# Fitting a nanobody to the acidic loops of a flavodoxin

The surface covered by the nanobody studied here belongs to a flavodoxin from Coriobacteriia. It consists mostly of loops, in which aspartates and glutamates lie alongside tryptophan and methionine side chains. All structures and binding effects described below are computed rather than measured, however plausible they seem.

Target sequence: MSKVAIVYWSGTGNTEAMADLFEEGVTNAGGEASLIQCSNFSSSDVSDYDAFAFGCPAMGDEELEDTEFEPMYDEVEPALDGKKVVLFGSYDWNNGEWMEYWEQRAEEAGVNVVGTVIAKDYPDDEAAEQCKQAAASLV

Starting nanobody: QLQLVESGGGLVQAGGSLRLSCTASGSTYKMGWFRQGPGKEREFVAYILVKNGRTYYADSVKGRFTISRDNAKNTLYLQMNSLKSEDTAVYYCAARVSEYTRETVWGKGTRVTVSS

This is the structural model for those sequences.
């Protein structure tokens, strides 16, 4: 049974709603999901899991959230070499540019990014289905 | 409770310029401009972050429009140059109060008509 860590930060709850959909998608695919807020995850936890979903909304600078998520992710990213990863998050006024930059940095670090899912504001039915399908790809 | 008041709209010939203004009644996290053309949905134009002044633009206006803010006056500007008929729309000032709020506060809009 694939063990999947779903590690996230959320301010308004939109990215948290996506994380819940990822948990559902992993479970429906026959995997074991762990839903983890980023403050409770570190590089020492990486070896406990087979695959990962990381969630962070577009913050105002089109960057990752810088007080909790990015410090965790900077520590963890080097340990993700060879691991299957999906990146997800919500945005509001932009076109998802933060996800483009995030995917690029992850790939340059050797992370096996197998998908990205973005949602404008609260995830609609289409974005919800994309979350579940991307989650299934991690099993 | 936050109020946004736009001004500066009008009629202008293609190739011309206009400057829109929006005054906010209180603190904001980010401010921006959206527009709604005839028979179209409201679309993003540009925004600015209050904290550091960083800006973002829709591709359709990049290089022609400049967003800026006067922090002392709580006033947002949109300098629109090289105007095209496609820029005809009602322009809405928008704001978010904090990074933790979901609600966008909207102004009532100011009309821009670009004649050929």
């Amino acid at each position: 049974m694939s063990k999947v860590a779903i590690v996230y930060w959320s301010g308004t709850g939109n990215t948290e709603a996506m994380a819940d959909l990822f948990e559902e998608g992993v479970t429906n695919a026959g995997g074991e999901a762990s839903l983890i807020q980023c403050s409770n995850f570190s590089s020492s936890d990486v070896s406990d899991y087979d695959a990962f979903a990381f969630g962070c909304p577009a913050m105002g600078d089109e960057e990752l959230e810088d007080t909790e998520f990015e410090p965790m992710y900077d520590e963890v990213e080097p340990a993700l070499d060879g691991k299957k990863v999906v990146l997800f998050g919500s945005y509001d006024w932009n076109n998802g540019e933060w996800m483009e930059y995030w995917e690029q940095r992850a790939e340059e670090a050797g992370v096996n990014v197998v998908g990205t899912v973005i949602a404008k504001d609260y995830p609609d039915d289409e974005a919800a289905e994309q979350c579940k399908q991307a989650a299934a790809s991690l099993v | 409770q936050l109020q946004l008041v736009e001004s500066g709209g009008g009629l202008v010939q293609a190739g011309g310029s206009l400057r829109l203004s929006c005054t906010a009644s209180g603190s904001t996290y980010k401010m921006g401009w959206f527009r709604q053309g005839p028979g179209k949905e409201r679309e993003f134009v540009a925004y600015i972050l209050v904290k550091n002044g960083r800006t973002y633009y829709a591709d359709s206006v990049k290089g022609r429009f400049t967003i800026s803010r006067d922090n002392a006056k709580n006033t947002l500007y949109l300098q629109m140059n090289s105007l095209k008929s496609e820029d005809t729309a009602v322009y809405y000032c928008a704001a978010r109060v904090s990074e933790y709020t979901r609600e966008t506060v909207w102004g009532k809009g100011t009309r821009v008509t670009v004649s050929s």

Residues are numbered sequentially along each chain, without an antibody scheme. Initially, binder Lys30, Phe34, Phe44, Tyr47, Ala94 and Arg96 surround target Trp93, with Lys30 and Arg96 also forming salt bridges to target Asp92. The binder segment from Tyr47 to Tyr56 meets the target loop from Gly60 to Glu63, while binder Glu99, Tyr100 and Arg102 rest on target Met59, Trp9 and Thr12, respectively. Each round modifies the best design so far, called the template, and is judged against it.

## Round 1

The substitution p.Thr104Trp is predicted to destabilize the complex. Binder Thr104 only grazes target Trp93, and the variant cannot be placed reliably. An indole may be too bulky for this edge of the tryptophan's pocket. The template keeps threonine.

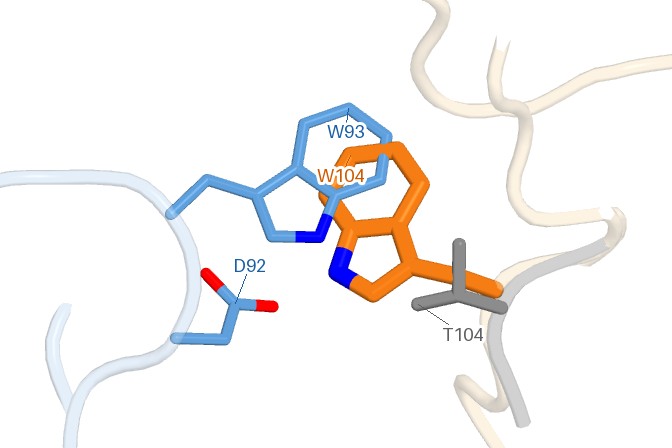
Binder p.Thr104Trp is overlaid on the earlier pose beside target Asp92 and Trp93, with the old side chain gray, the new one orange and target residues blue. In every panel, a dashed line is a polar contact in that particular model; a bond that most other predictions lack is treated as absent in the text.

## Round 2

With p.Ala94Leu, the prediction is a less stable complex. The methyl group of binder Ala94 lies directly against target Trp93. No dependable arrangement emerges with leucine, which plausibly takes up space that the target's ring needs. Alanine stays.

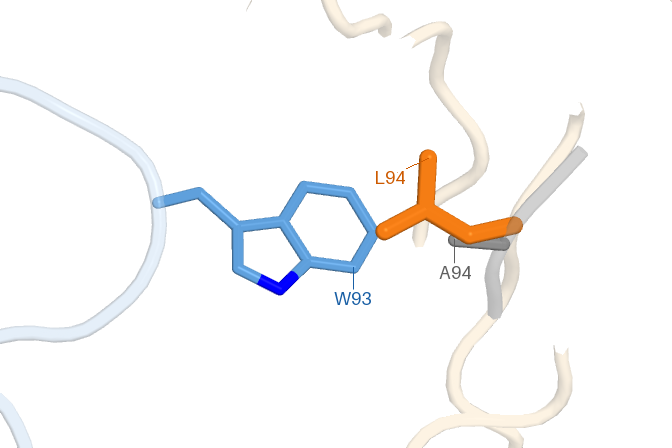
Binder p.Ala94Leu is shown with target Trp93.

## Round 3

Together, p.Lys30Arg and p.Arg96Glu are predicted to leave stability about unchanged. Binder Arg30 preserves the salt bridge to target Asp92 and the contact with Trp93, and also reaches Gly60. Binder Glu96 hydrogen-bonds to target Trp93 but puts a negative charge near Asp92, where arginine supplied a salt bridge. Binder Arg102 now pairs with that aspartate, perhaps offsetting the repulsion. Neither substitution is kept.

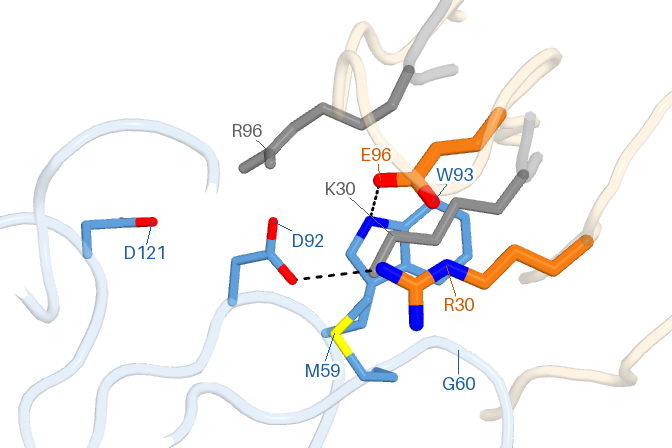
Binder p.Lys30Arg and p.Arg96Glu appear with target Met59, Gly60, Asp92, Trp93 and Asp121.

## Round 4

Predicted stability holds roughly steady after p.Arg54Lys. Lysine retains the salt bridge to target Glu63 but loses arginine's contact with target Asp61, against which binder Tyr56 now settles. Either cation appears adequate in this setting, and the template retains Arg54.

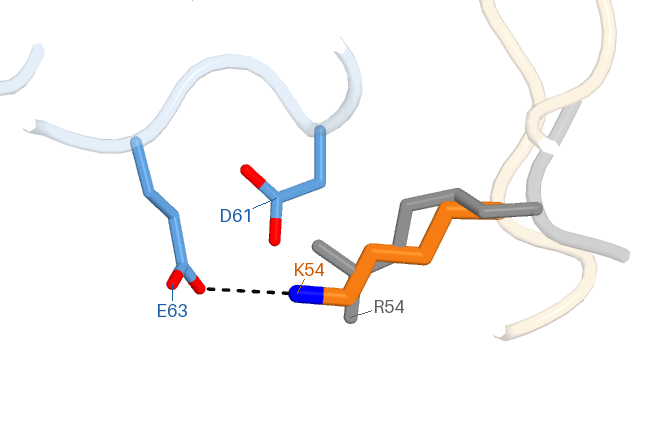
Binder p.Arg54Lys is shown beside target Asp61 and Glu63.

## Round 5

Combining p.Arg54Glu, p.Tyr56Lys and p.Arg96Tyr is predicted to destabilize the complex. In the template, the replaced arginines pair with target Glu63 and Asp92, and binder Tyr56 leans on target Glu62. The variant's placement is uncertain. A glutamate facing an acidic loop is a plausible liability, but its effect cannot be separated from the others, and all are discarded.

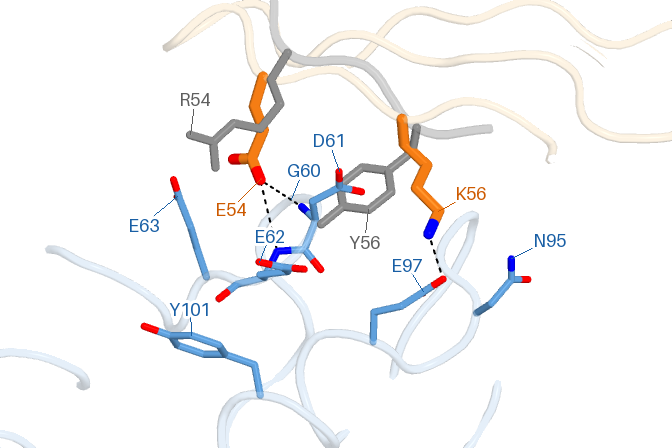
Binder p.Tyr56Lys and p.Arg54Glu appear with target residues including Asp61, Glu62 and Glu63.

## Round 6

Introducing p.Gly32Thr is expected to destabilize the complex. Binder Gly32 makes only marginal contact with target Trp93, and the threonine variant has no trustworthy pose. As at binder position 94, a small residue may be needed to leave room for the ring. Glycine remains.

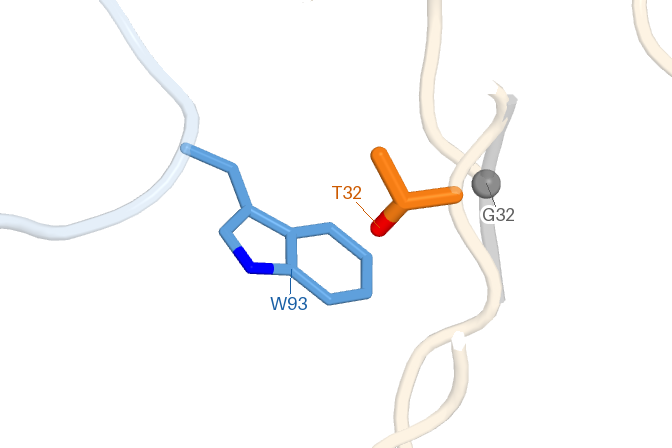
Binder p.Gly32Thr is superimposed on the earlier pose next to target Trp93.

## Round 7

The substitution p.Arg102Asn is predicted neither to stabilize nor to destabilize the complex appreciably. Binder Arg102 lies against target Thr12 and hydrogen-bonds to its backbone. Asparagine keeps the contact and hydrogen-bonds to target Thr12 and Asn14, suggesting that a neutral polar group can serve here. The template is unchanged.

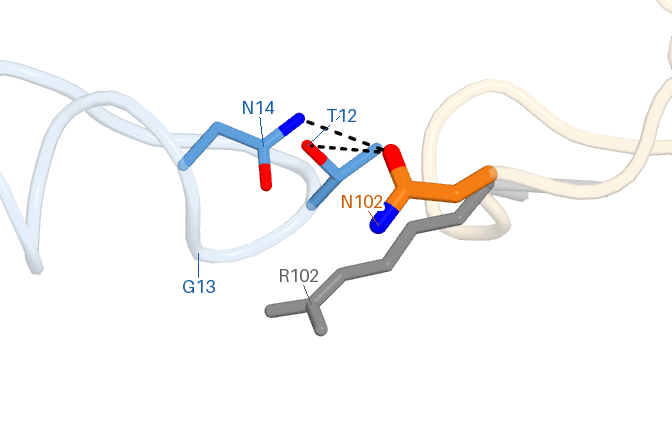
Binder p.Arg102Asn is shown with target Thr12, Gly13 and Asn14.

## Round 8

The charge reversal p.Glu99Arg is predicted to stabilize the complex greatly. Binder Glu99 rests on target Met59. Arginine keeps that contact, extends to target Trp9 and forms salt bridges with target Glu65 and Asp66. The gain probably comes from replacing a carboxylate near an acidic patch with a long cation, whose stem can also cover nonpolar surface.

Some contacts shift elsewhere: binder Tyr47 exchanges its hydrogen bond to target Glu62 for one to Asp61, and binder Tyr29 loses its bond to the backbone of target Gly60. The Arg99 variant becomes the template.

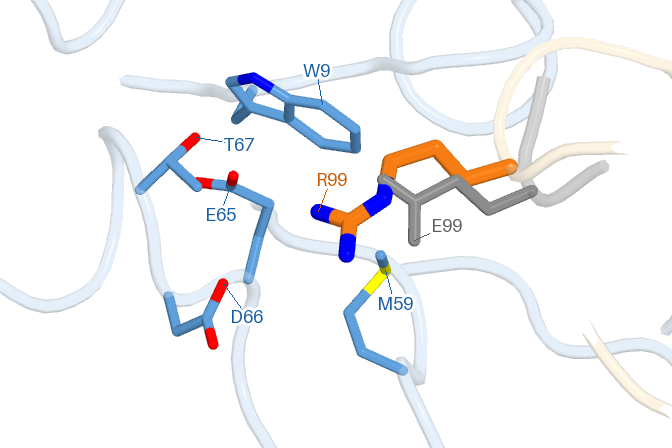
Binder p.Glu99Arg appears with target Trp9, Met59, Glu65, Asp66 and Thr67.

## Round 9

Applied jointly, p.Leu49Gly, p.Asn52Lys and p.Thr104Ile are predicted to stabilize the complex. All three outgoing residues scarcely reach the target in the current template. Binder Lys52 now forms a salt bridge with target Glu63, and the backbones of binder Lys51 and Lys52 hydrogen-bond to target Asp61. Binder Ile104 gives target Trp93 a nonpolar neighbor smaller than the indole tried earlier.

Binder Gly49 makes little contact itself, but removing leucine may let the loops approach more closely. The hydrogen bonds from binder Tyr29 to target Gly60 and from binder Tyr47 to target Glu62 also return. All three substitutions are carried forward, with their individual contributions unresolved.

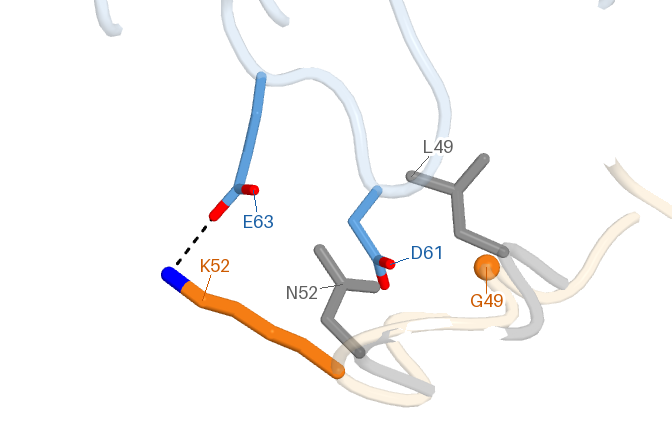
Binder p.Asn52Lys and p.Leu49Gly are shown near target Asp61 and Glu63, with the old binder overlaid on the new pose.

## Round 10

A more stable complex is predicted for p.Tyr56Val with p.Thr101Ser. Binder Tyr56 contacts target Asp61, Glu62 and Glu97 and hydrogen-bonds to the Asp61 backbone. The smaller valine sits against target Glu62 and Asn94, while binder Arg54 gains contacts with target Glu62 and Tyr101, possibly using the vacated space. Binder residue 101 only brushes target Thr12 in either form. The visible changes center on valine, although it is not tested alone. Both substitutions enter the template.

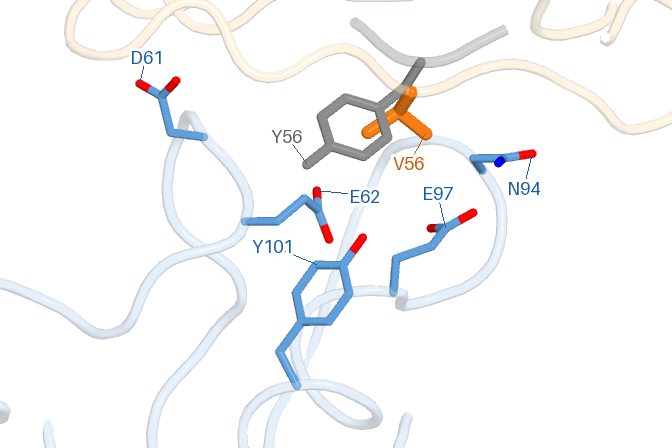
Binder p.Tyr56Val appears with target Asp61, Glu62, Asn94, Glu97 and Tyr101.

## Round 11

The set p.Tyr47His, p.Lys52Asn and p.Ile104Tyr is predicted to destabilize the complex severely. Binder Tyr47 spans target Glu62 and Trp93, binder Lys52 pairs with target Glu63, and binder Ile104 adjoins target Trp93. Shortening the first, neutralizing the second and enlarging the third could each be costly, but the variant's structure is too uncertain to tell. The template stands.

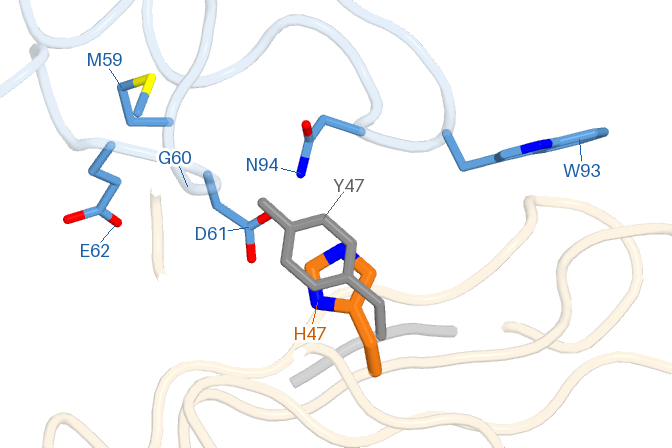
Binder p.Tyr47His is shown with target Met59 through Glu62, Trp93 and Asn94.

## Round 12

For p.Lys30Trp, p.Val56Thr and p.Arg96Asn, the predicted destabilization is large. The set removes the binder cations paired with target Asp92 and makes the contact with target Glu62 and Asn94 more polar. Lost charge pairing is a reasonable explanation, though no reliable model of the variant confirms it. None is retained.

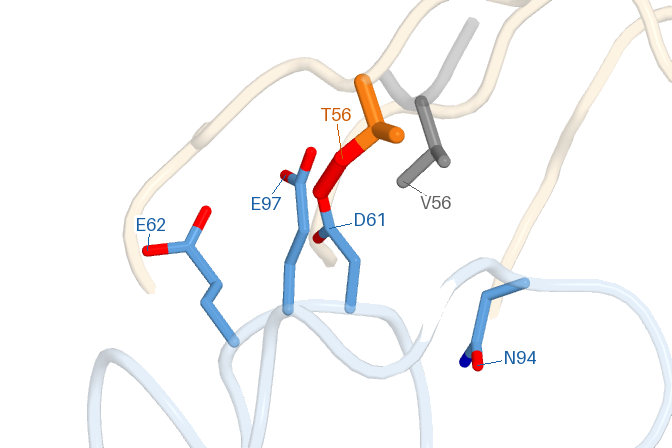
Binder p.Val56Thr appears beside target Asp61, Glu62, Asn94 and Glu97.

## Round 13

On its own, p.Arg54His is predicted to stabilize the complex. In this template, target Glu63 pairs with binder Lys52, and binder Arg54 no longer forms a salt bridge. Histidine keeps the contacts with target Asp61, Glu62 and Tyr101 and the hydrogen bond from its own backbone to Asp61, while losing a bond to that residue's backbone. The contacts do not explain the gain, though a compact ring may fit more easily. His54 joins the template.

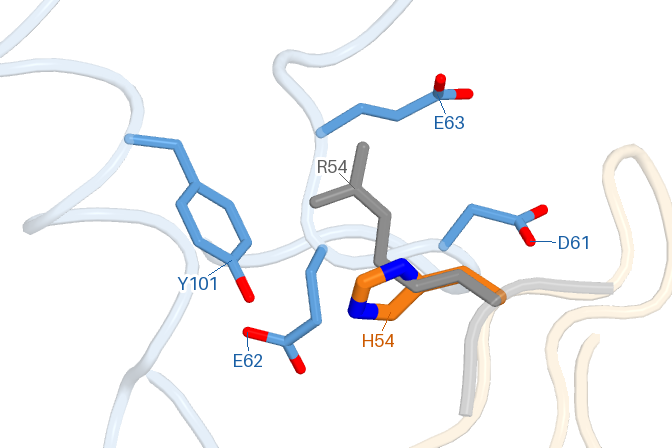
Binder p.Arg54His is shown with target Asp61, Glu62, Glu63 and Tyr101.

## Round 14

Pairing p.Arg96Tyr with p.Ser101Asp is predicted to destabilize the complex. Binder Tyr96 still lies against target Trp93, but offers target Asp92 a hydrogen bond in place of a salt bridge. Binder Asp101 remains at the fringe of target Thr12, and binder Arg102 loses a hydrogen bond to target Asn14. Both substitutions shift the binder toward negative charge, which probably suits this acidic surface poorly. Neither is adopted.

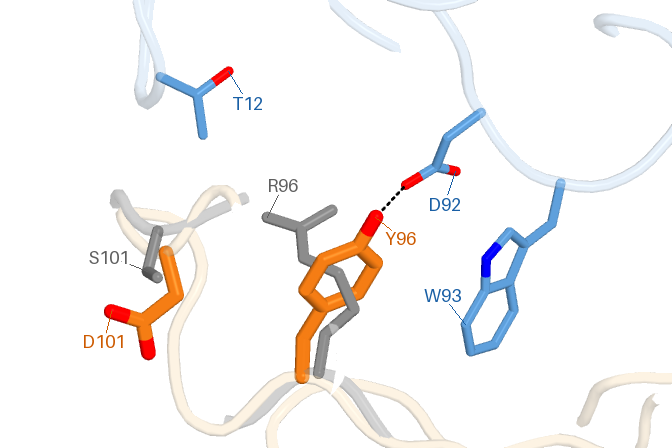
Binder p.Arg96Tyr and p.Ser101Asp appear with target Thr12, Asp92 and Trp93.

## Round 15

Together, p.Gly49Lys, p.Gly53Arg and p.Arg99Tyr are expected to destabilize the complex strongly. Both binder glycines lie near target Asp61, with Gly53 bonding to it through the backbone, so long side chains might distort this turn despite their positive charge. Tyrosine also cannot reproduce the salt bridges from binder Arg99 to target Glu65 and Asp66. Without a credible pose, the causes remain entangled, and the template is kept.

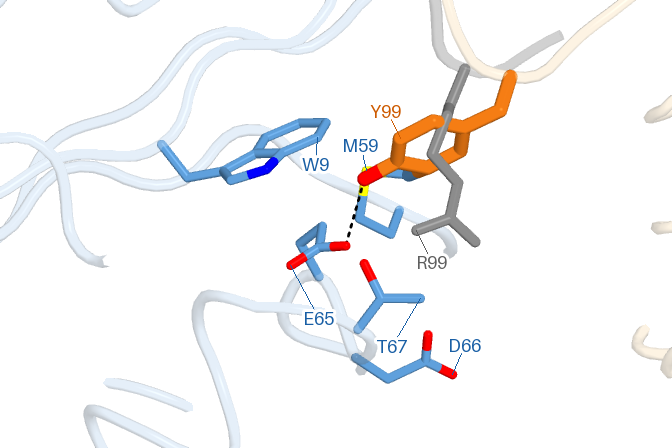
Binder p.Arg99Tyr is shown with target Trp9, Met59, Glu65, Asp66 and Thr67.

## Round 16

With p.Gly49Ile and p.Lys52Ser, predicted stability falls sharply. Serine cannot replace the salt bridge from binder Lys52 to target Glu63, and isoleucine may crowd the approach to target Asp61. Both explanations are tentative because the variant's position on the target is unresolved. The substitutions are dropped.

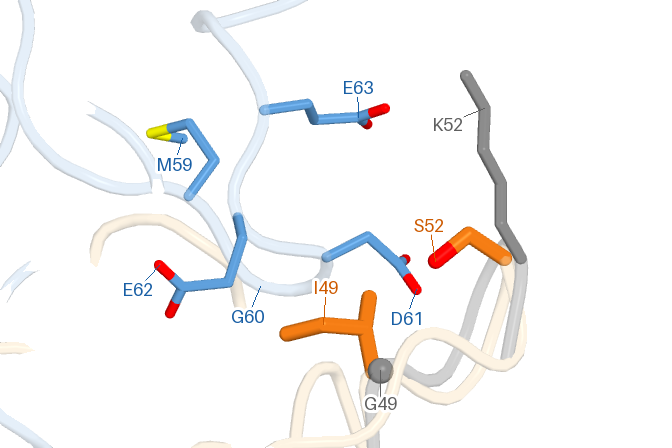
Binder p.Lys52Ser and p.Gly49Ile are overlaid on the earlier pose beside target Met59 through Glu63.

## The resulting design

The best design is the template from round 13, which is predicted to form a far more stable complex than the starting nanobody and has a confidently modelled interface. It carries p.Leu49Gly, p.Asn52Lys, p.Arg54His, p.Tyr56Val, p.Glu99Arg, p.Thr101Ser and p.Thr104Ile.

Final sequence: QLQLVESGGGLVQAGGSLRLSCTASGSTYKMGWFRQGPGKEREFVAYIGVKKGHTVYADSVKGRFTISRDNAKNTLYLQMNSLKSEDTAVYYCAARVSRYSREIVWGKGTRVTVSS

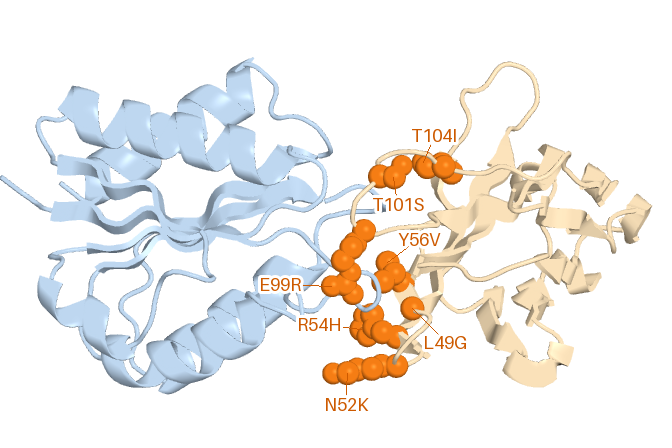
The whole final complex shows the target in pale blue and the binder in pale orange, with side chains that differ from the start as orange spheres.

## What the target asks of a binder

The predictions favor positive side chains placed against particular target carboxylates. Binder Arg99, which reaches target Glu65 and Asp66 while covering Trp9 and Met59, has the clearest support. Binder Lys52 pairs with target Glu63, and binder Lys30 and Arg96 with target Asp92, although these positions are varied only in combination.

Around target Trp93, the favored binder keeps aromatic residues at 34, 44 and 47 and small ones at 32 and 94. Along the acidic loop, it presents the backbone of residues 51 to 54 to target Asp61, with glycine at 49 and 53, histidine at 54 and a compact valine at 56. At binder position 102, either arginine or asparagine supplies hydrogen bonding to target Thr12.

The predictions disfavor enlarging binder positions 32 and 94 or placing a large aromatic residue at 104. They also disfavor combinations that remove salt bridges without replacement or add bulk at the glycines facing target Asp61, even when that bulk carries a positive charge.